Shaping a minibinder to the surface of a GNAT acetyltransferase

How does a small helical protein grip a surface where charged and polar groups, comfortable in water, lie among aromatic and aliphatic side chains? It must cover the nonpolar parts while repaying any polar group that it deprives of solvent. That is the problem posed by a patch of loops, strands and helix on an acetyltransferase (GNAT) family protein from Methanomicrobia.

The target sequence is: MVTLGGDIDIFAVSEWDAEALLALYRAGGWWKEEWDPSHIPVLVRSTFSFVVAVHRQSGRTVGMGRAISDGVSDAYIQDLVVLPEFRNRGVGKALLMRLVDICRARGISWIALVAEPGTSDFYRESGFVVMEGHIPMRYQGGERTC

The binder starts as this 81-residue design: DELKEVLRRLVEAAADDDEEGIEAAGEDLEAVLEARGLSDHMPFVRSAIEALHEYLKENPDEADEAADEKLNSIYSYLKSQ

Modelled complex:
């Protein structure tokens, strides 16, 4: 467990309150209403490392992030989000660095992510570098080019 | 689950400013944590309960919501240990 300023606790979990995580996925803009919320507990349990940030006084879950890995090769960090009212207080960096520390402690040194537009300075200040010439690509499916 | 029920009693007593209820539920919780090998986390739970109590002095209309959020966060934390 890592405590930020005596106010926010940050720690890895193998299960967590699904409603709290759903609210965070919505705050990140990643939740689609056709998705099944019962998948959240499975996602947390099966993720290589899932971290939460909790406001100690209120008990609110105010942030999250996770690392996807096979435990032996590479790791990808994703789903890093902080509730708007808790932003700009170092919570995002603390979540990120906790995930990096966990990955490194488990022998994983190649740790990557796809930064949202306009956020590259945040990651560069945390020790990440731009992978020049690499292009992130998403499978969209269903589109034909006949 | 015995742990969640004892935690619920403790959190609700704190939200109601019930000092006798806090003491009784706290003793029961200490026994449950010891049986599960989690005694080292008792100071964390005490600190979390004190924080809830102080929070509700400034936010009395939020008693039910804050208590529920605190219960869920403490319980989820202990289950992850």

All structures and outcomes here are model predictions, so experiments might show something different. Each mutant is made from, and compared with, the best design so far, called the working design.

The first mutant puts tryptophan in place of Ser47 and methionine in place of Ala51, both on binder helix 3. Ser47 grazes the target's Arg56, and Ala51 rests against its Gln57. With this pair installed, the binder is predicted to be inferior, and the starting design stays. No reliable bound arrangement emerges. The added bulk may fit poorly, though neither mutation can be blamed individually.

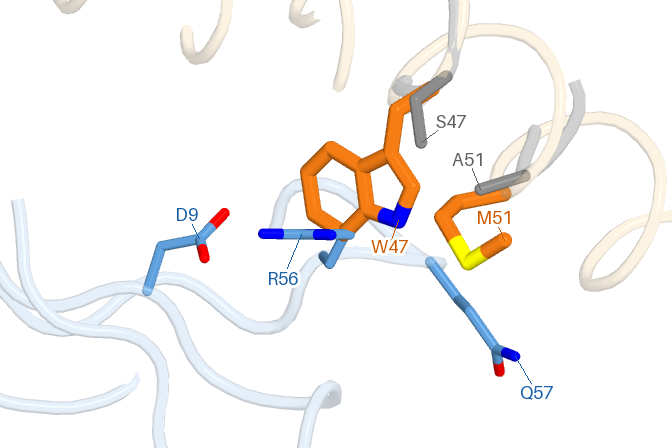
Tryptophan in place of Ser47 and methionine in place of Ala51, overlaid on the earlier pose, with old side chains gray, new ones orange and target Asp9, Arg56 and Gln57 blue. Each close-up shows one of several predicted models, with close polar atoms joined by dashes; some don't hold up in repeat predictions, and the text doesn't count them.

Next come aspartate in place of Ser47, near target Arg56, and tyrosine in place of Ser76, which touches target Trp16 from helix 4. Introducing them raises the predicted affinity, and both enter the working design. Asp47 finds no lasting partner, whereas Tyr76 spreads across the target's Glu15, Trp16 and Asp17. A ring may cover this loop better than serine can, but the paired change does not establish that.

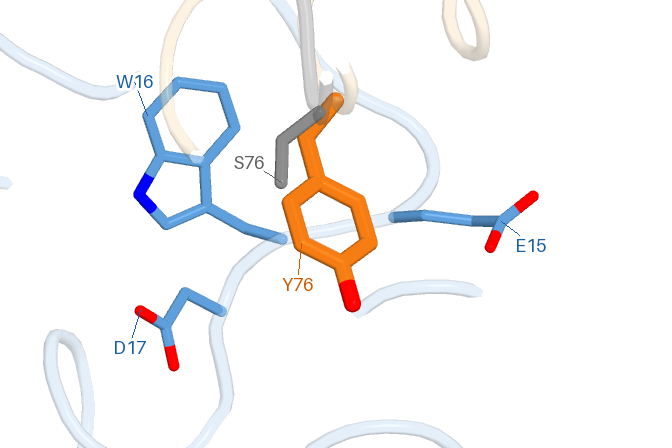
Tyrosine in place of Ser76, with target Glu15, Trp16 and Asp17.

On helix 3, serine goes in place of Ala51 and histidine in place of Tyr55. Ala51 currently touches target Arg56 and Gln57, while Tyr55 touches Gln57 and Ser58. Taken together, the mutations appear to disfavor modelled binding and are dropped. Each new side chain reaches only Gln57, suggesting that this more polar pair covers the target's helix less well.

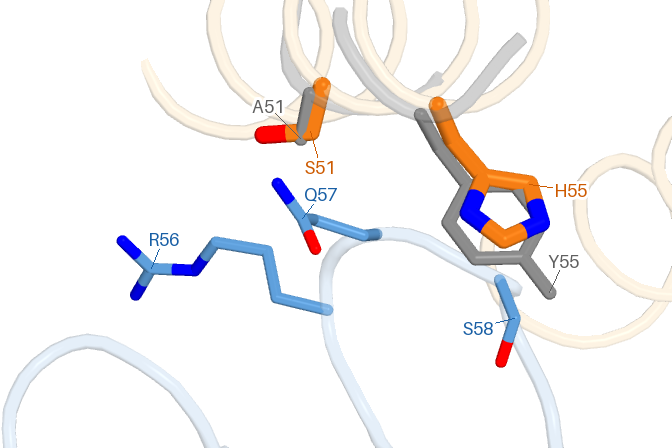
Serine in place of Ala51 and histidine in place of Tyr55, with target Arg56, Gln57 and Ser58.

Now serine returns in place of Tyr76, removing the ring from target Glu15, Trp16 and Asp17. With serine installed, the binder is expected to prove far inferior, so tyrosine stays. The mutant cannot be placed on the target with confidence. Because Asp47 is still present, this reversal points to Tyr76 as the main source of the earlier gain.

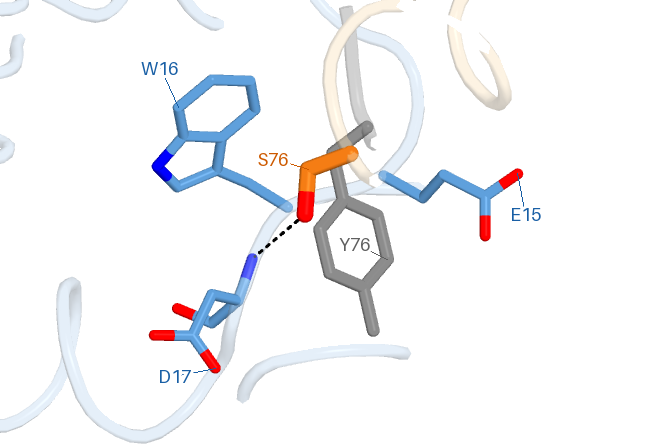
Serine in place of Tyr76, with target Glu15, Trp16 and Asp17.

A turn farther along helix 4, arginine goes in place of Lys79, which forms a salt bridge with target Glu15. Introducing it raises the computed affinity, and it is kept. Arg79 preserves the bridge and also lies against the glutamate, probably because its broad guanidinium group offers more surface with the same charge.

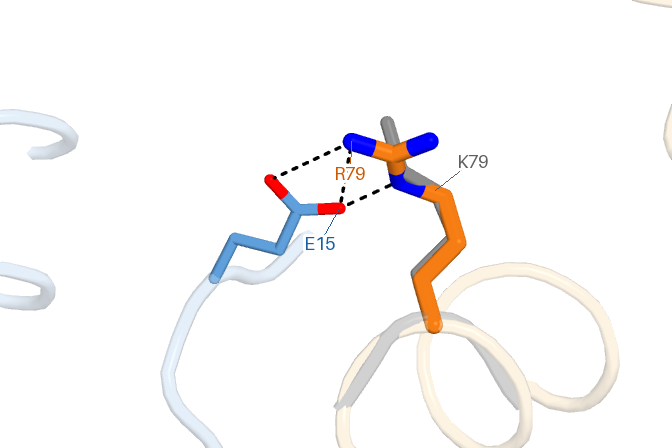
Arginine in place of Lys79, with target Glu15.

The next mutant has asparagine in place of Glu69, a helix 4 residue lying against target Gly59 and Arg60. Taken on its own, the mutation is predicted to favor binding and joins the working design. Asn69 touches the same residues, so the contacts do not explain the gain. An acid near an arginine need not be an asset.

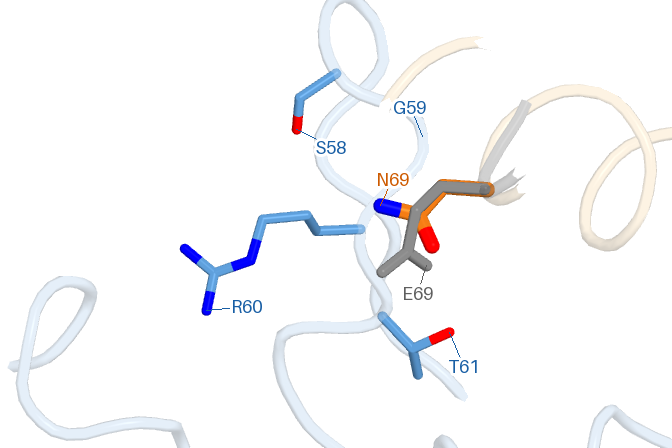
Asparagine in place of Glu69, with target Ser58, Gly59, Arg60 and Thr61.

Consider tyrosine in place of Phe44 on helix 3, with histidine in place of Ala66 on helix 4. Phe44 leans on target Met1, and Ala66 just brushes target Ser58. With both installed, the binder is modelled as inferior, and the pair is set aside. Tyr44 keeps Met1 and His66 settles against Ser58, but the binder's Ala51 loses Arg56 and Gln57, and its Tyr55 loses Ser58. Those losses may outweigh the local gain.

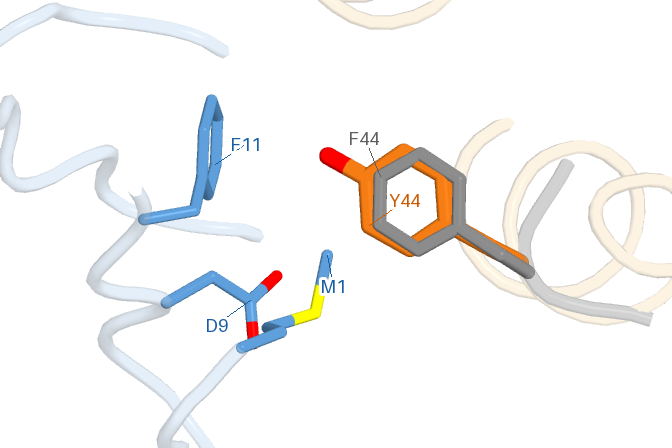
Tyrosine in place of Phe44, with target Met1, Asp9 and Phe11.

Tyrosine in place of Phe44, beside target Met1, is now paired with alanine in place of Lys70, a helix 4 residue that hydrogen-bonds to the backbone of target Arg56. This combination raises the predicted affinity and is carried forward. Tyr44 touches Met1 and adds a hydrogen bond to target Asp9, while Ala70 only skims target Ser58 and Gly59. The binder's Ala66 now meets Ser58, and its Ser73 hydrogen-bonds to the Gly59 backbone. Trimming the lysine may let helix 4 sit closer, although the credit cannot be divided between the mutations.

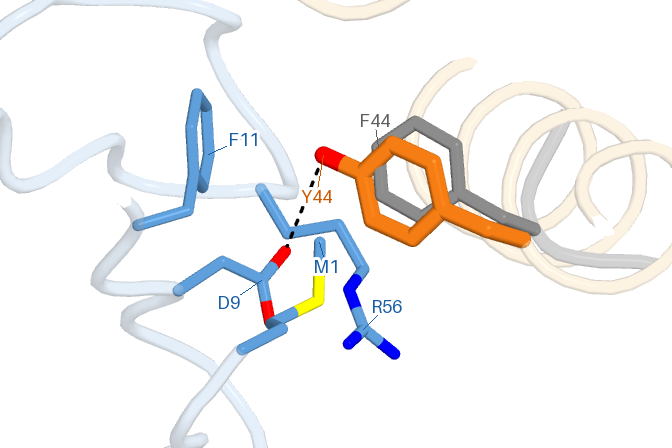
Tyrosine in place of Phe44, with target Met1, Asp9, Phe11 and Arg56.

Another mutant carries leucine in place of Tyr55, which touches target Gln57 and Ser58, and tyrosine in place of Asn69, which touches target Gly59 and Arg60. Together they appear to disfavor computed binding strongly, and neither is kept. Tyr69 retains the asparagine's neighbours, but Leu55 scarcely reaches the target. The hydrogen bond from binder Tyr44 to Asp9 disappears, as does the contact of binder Ala66 with Ser58, suggesting a wider shift in the fit.

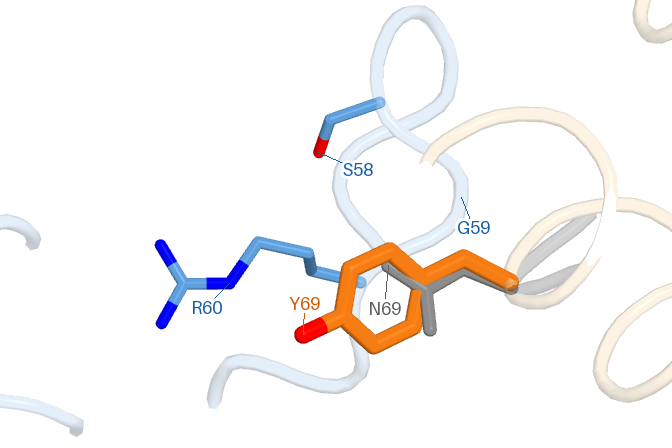
Tyrosine in place of Asn69, with target Ser58, Gly59 and Arg60.

Serine in place of Tyr76 comes up again in the updated working design, where the ring still spans target Glu15, Trp16 and Asp17. The resulting binder is predicted to be far inferior, and Tyr76 remains. Ser76 reaches only Trp16, so the intervening gains apparently cannot make up for uncovering the loop.

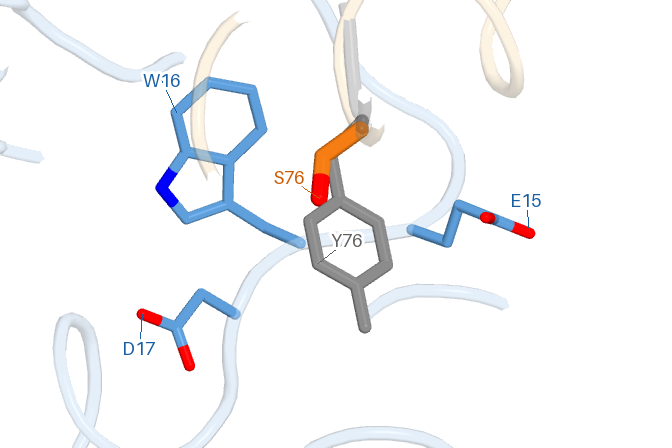
Serine in place of Tyr76, beside target Glu15, Trp16 and Asp17.

Next, valine goes in place of Leu7, a helix 1 residue with no persistent target contact, and histidine in place of Ala66, now resting on target Ser58. Introducing them raises the modelled affinity, and both are adopted. Val7 also lacks a steady partner and His66 keeps Ser58, while binder Tyr44 loses its hydrogen bond to Asp9 and binder Ala51 leaves Gln57. These contacts do not account for the gain. His66 was earlier part of a rejected pair, so its effect may depend on the residues around it.

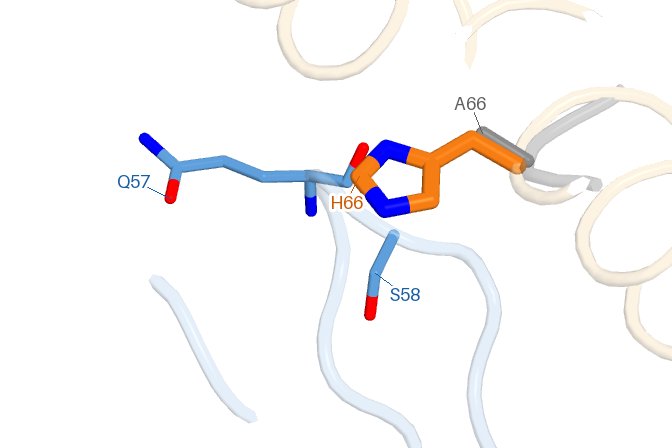
Histidine in place of Ala66, with target Gln57 and Ser58.

On helix 4, threonine goes in place of Asn72, which touches target Asp17 and hydrogen-bonds to it. By itself, this mutation is predicted to disfavor binding sharply, so asparagine stays. Thr72 still touches Asp17 but makes no hydrogen bond, probably because its hydroxyl lacks the reach of the amide.

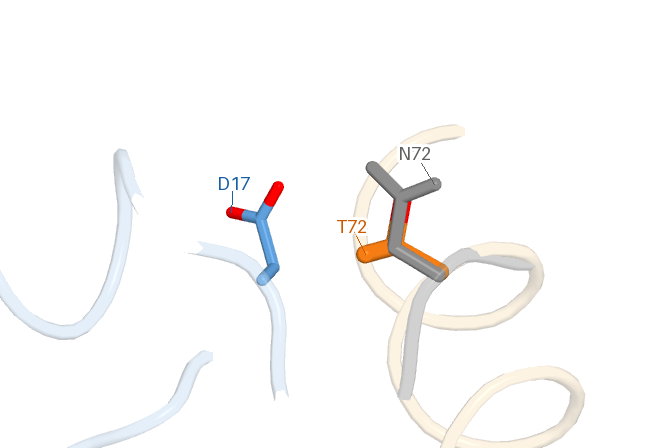
Threonine in place of Asn72, with target Asp17.

Now take isoleucine in place of Tyr44 and valine in place of Tyr77. Tyr44 lies against target Met1 and Asp9, and Tyr77, on helix 4, against Met1 and Phe11. With these installed, the binder is expected to prove much poorer, and both tyrosines are retained. No dependable complex is found. Short, branched side chains may be unable to cover this patch, though either mutation could cause most of the loss.

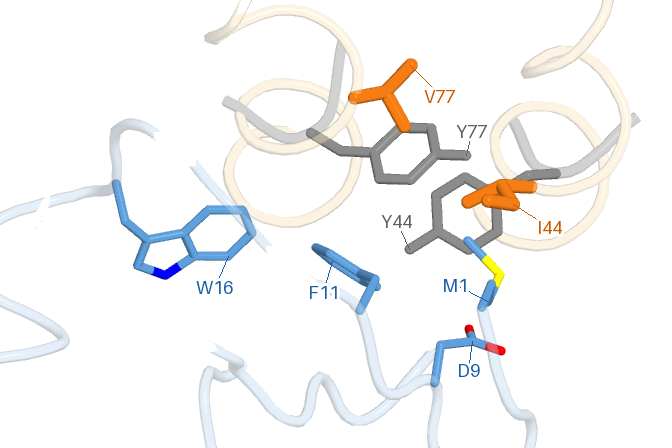
Isoleucine in place of Tyr44 and valine in place of Tyr77, overlaid on the earlier pose, with target Met1, Asp9, Phe11 and Trp16.

Phenylalanine in place of Tyr76 removes the hydroxyl from the ring lying over target Glu15, Trp16 and Asp17. Introducing it keeps the predicted affinity about the same, and the working design is unchanged. Phe76 covers the same residues. Alongside the serine mutants, this suggests that the ring does the work and the hydroxyl adds little.

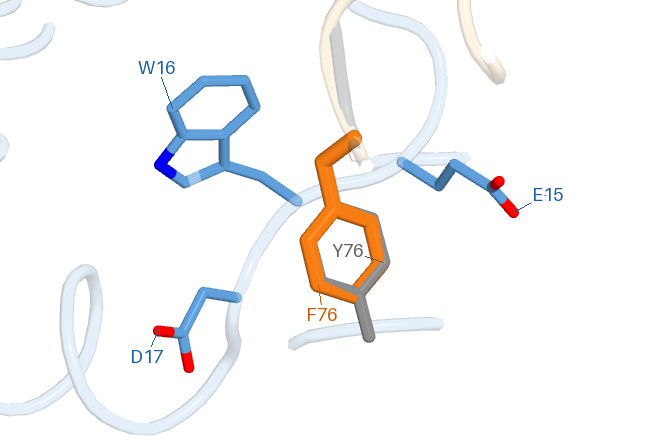
Phenylalanine in place of Tyr76, with target Glu15, Trp16 and Asp17.

Threonine in place of Ser73 adds a methyl group to a helix 4 residue that touches target Trp16 and hydrogen-bonds to the backbone of target Gly59. Taken alone, it appears to disfavor modelled binding and is dropped. Thr73 touches Trp16 and also target Val54, but loses the hydrogen bond. The branch may keep the hydroxyl from aligning with the backbone.

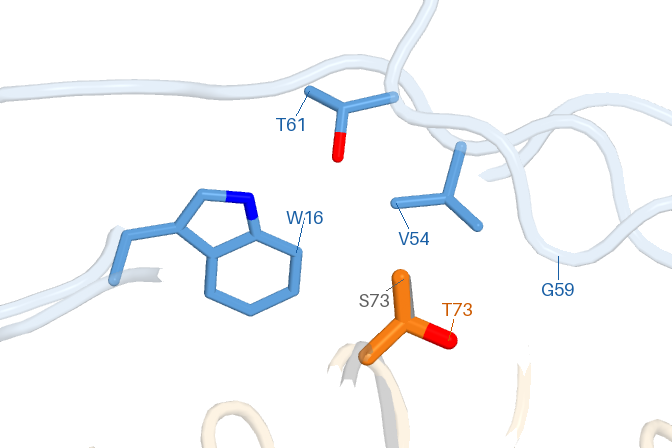
Threonine in place of Ser73, with target Trp16, Val54, Gly59 and Thr61.

A further mutant has phenylalanine in place of Tyr55, which touches target Gln57, and lysine in place of Tyr76, over target Glu15, Trp16 and Asp17. With both installed, the binder is predicted to be far inferior, and neither is adopted. Its position on the target is uncertain. Lysine might seem suited to an acidic loop, but the result is consistent with a need for a ring at 76, although Phe55 may also contribute.

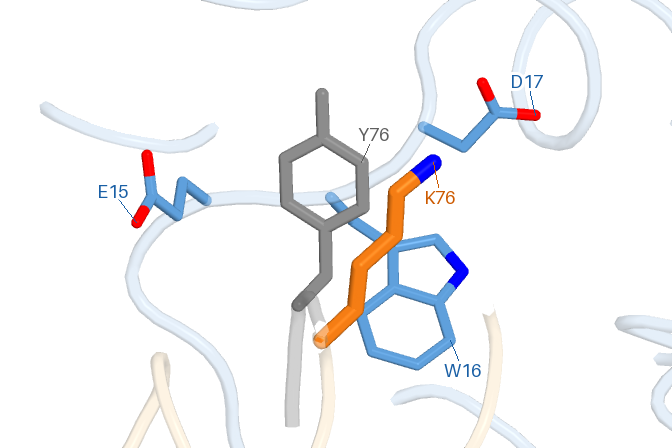
Lysine in place of Tyr76, with target Glu15, Trp16 and Asp17.

The best design overall carries Val7, Tyr44, Asp47, His66, Asn69, Ala70, Tyr76 and Arg79. It is predicted to bind far better than the start, with a confidently modelled interface.

Its sequence is: DELKEVVRRLVEAAADDDEEGIEAAGEDLEAVLEARGLSDHMPYVRDAIEALHEYLKENPDEADEHADNALNSIYYYLRSQ

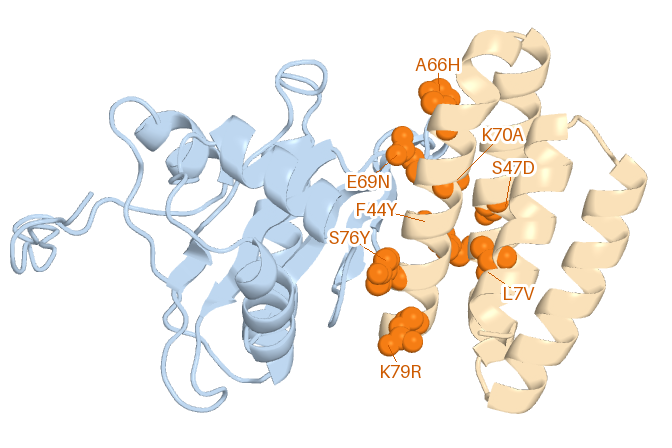
The whole final complex, with the target pale blue, the binder pale orange and side chains that differ from the start as orange spheres.

The predictions favor a binder whose helix 4 follows the target loop from Val13 to Asp17. The clearest preferences are an aromatic ring at binder position 76 over Trp16 and its neighbours, asparagine at 72 to hydrogen-bond with Asp17, arginine at 79 to pair with Glu15, and serine at 73 to reach the backbone of target Gly59. Asparagine is preferred to glutamate at 69. Binder Ser80 hydrogen-bonds to the backbone of target Ser14 and Glu15, though no mutant tests it.

Paired mutations give less certain support for rings at binder positions 44 and 77 around target Met1, and for Ala51, Tyr55, His66 and a small residue at 70 near the target's stretch from Arg56 to Gly59. The predictions argue against losing the ring at 76, against threonine at 72 or 73, and against enlarging 47 and 51 together. On this surface they favor broad aromatic coverage, flanked by polar side chains whose length and shape let them reach their partners.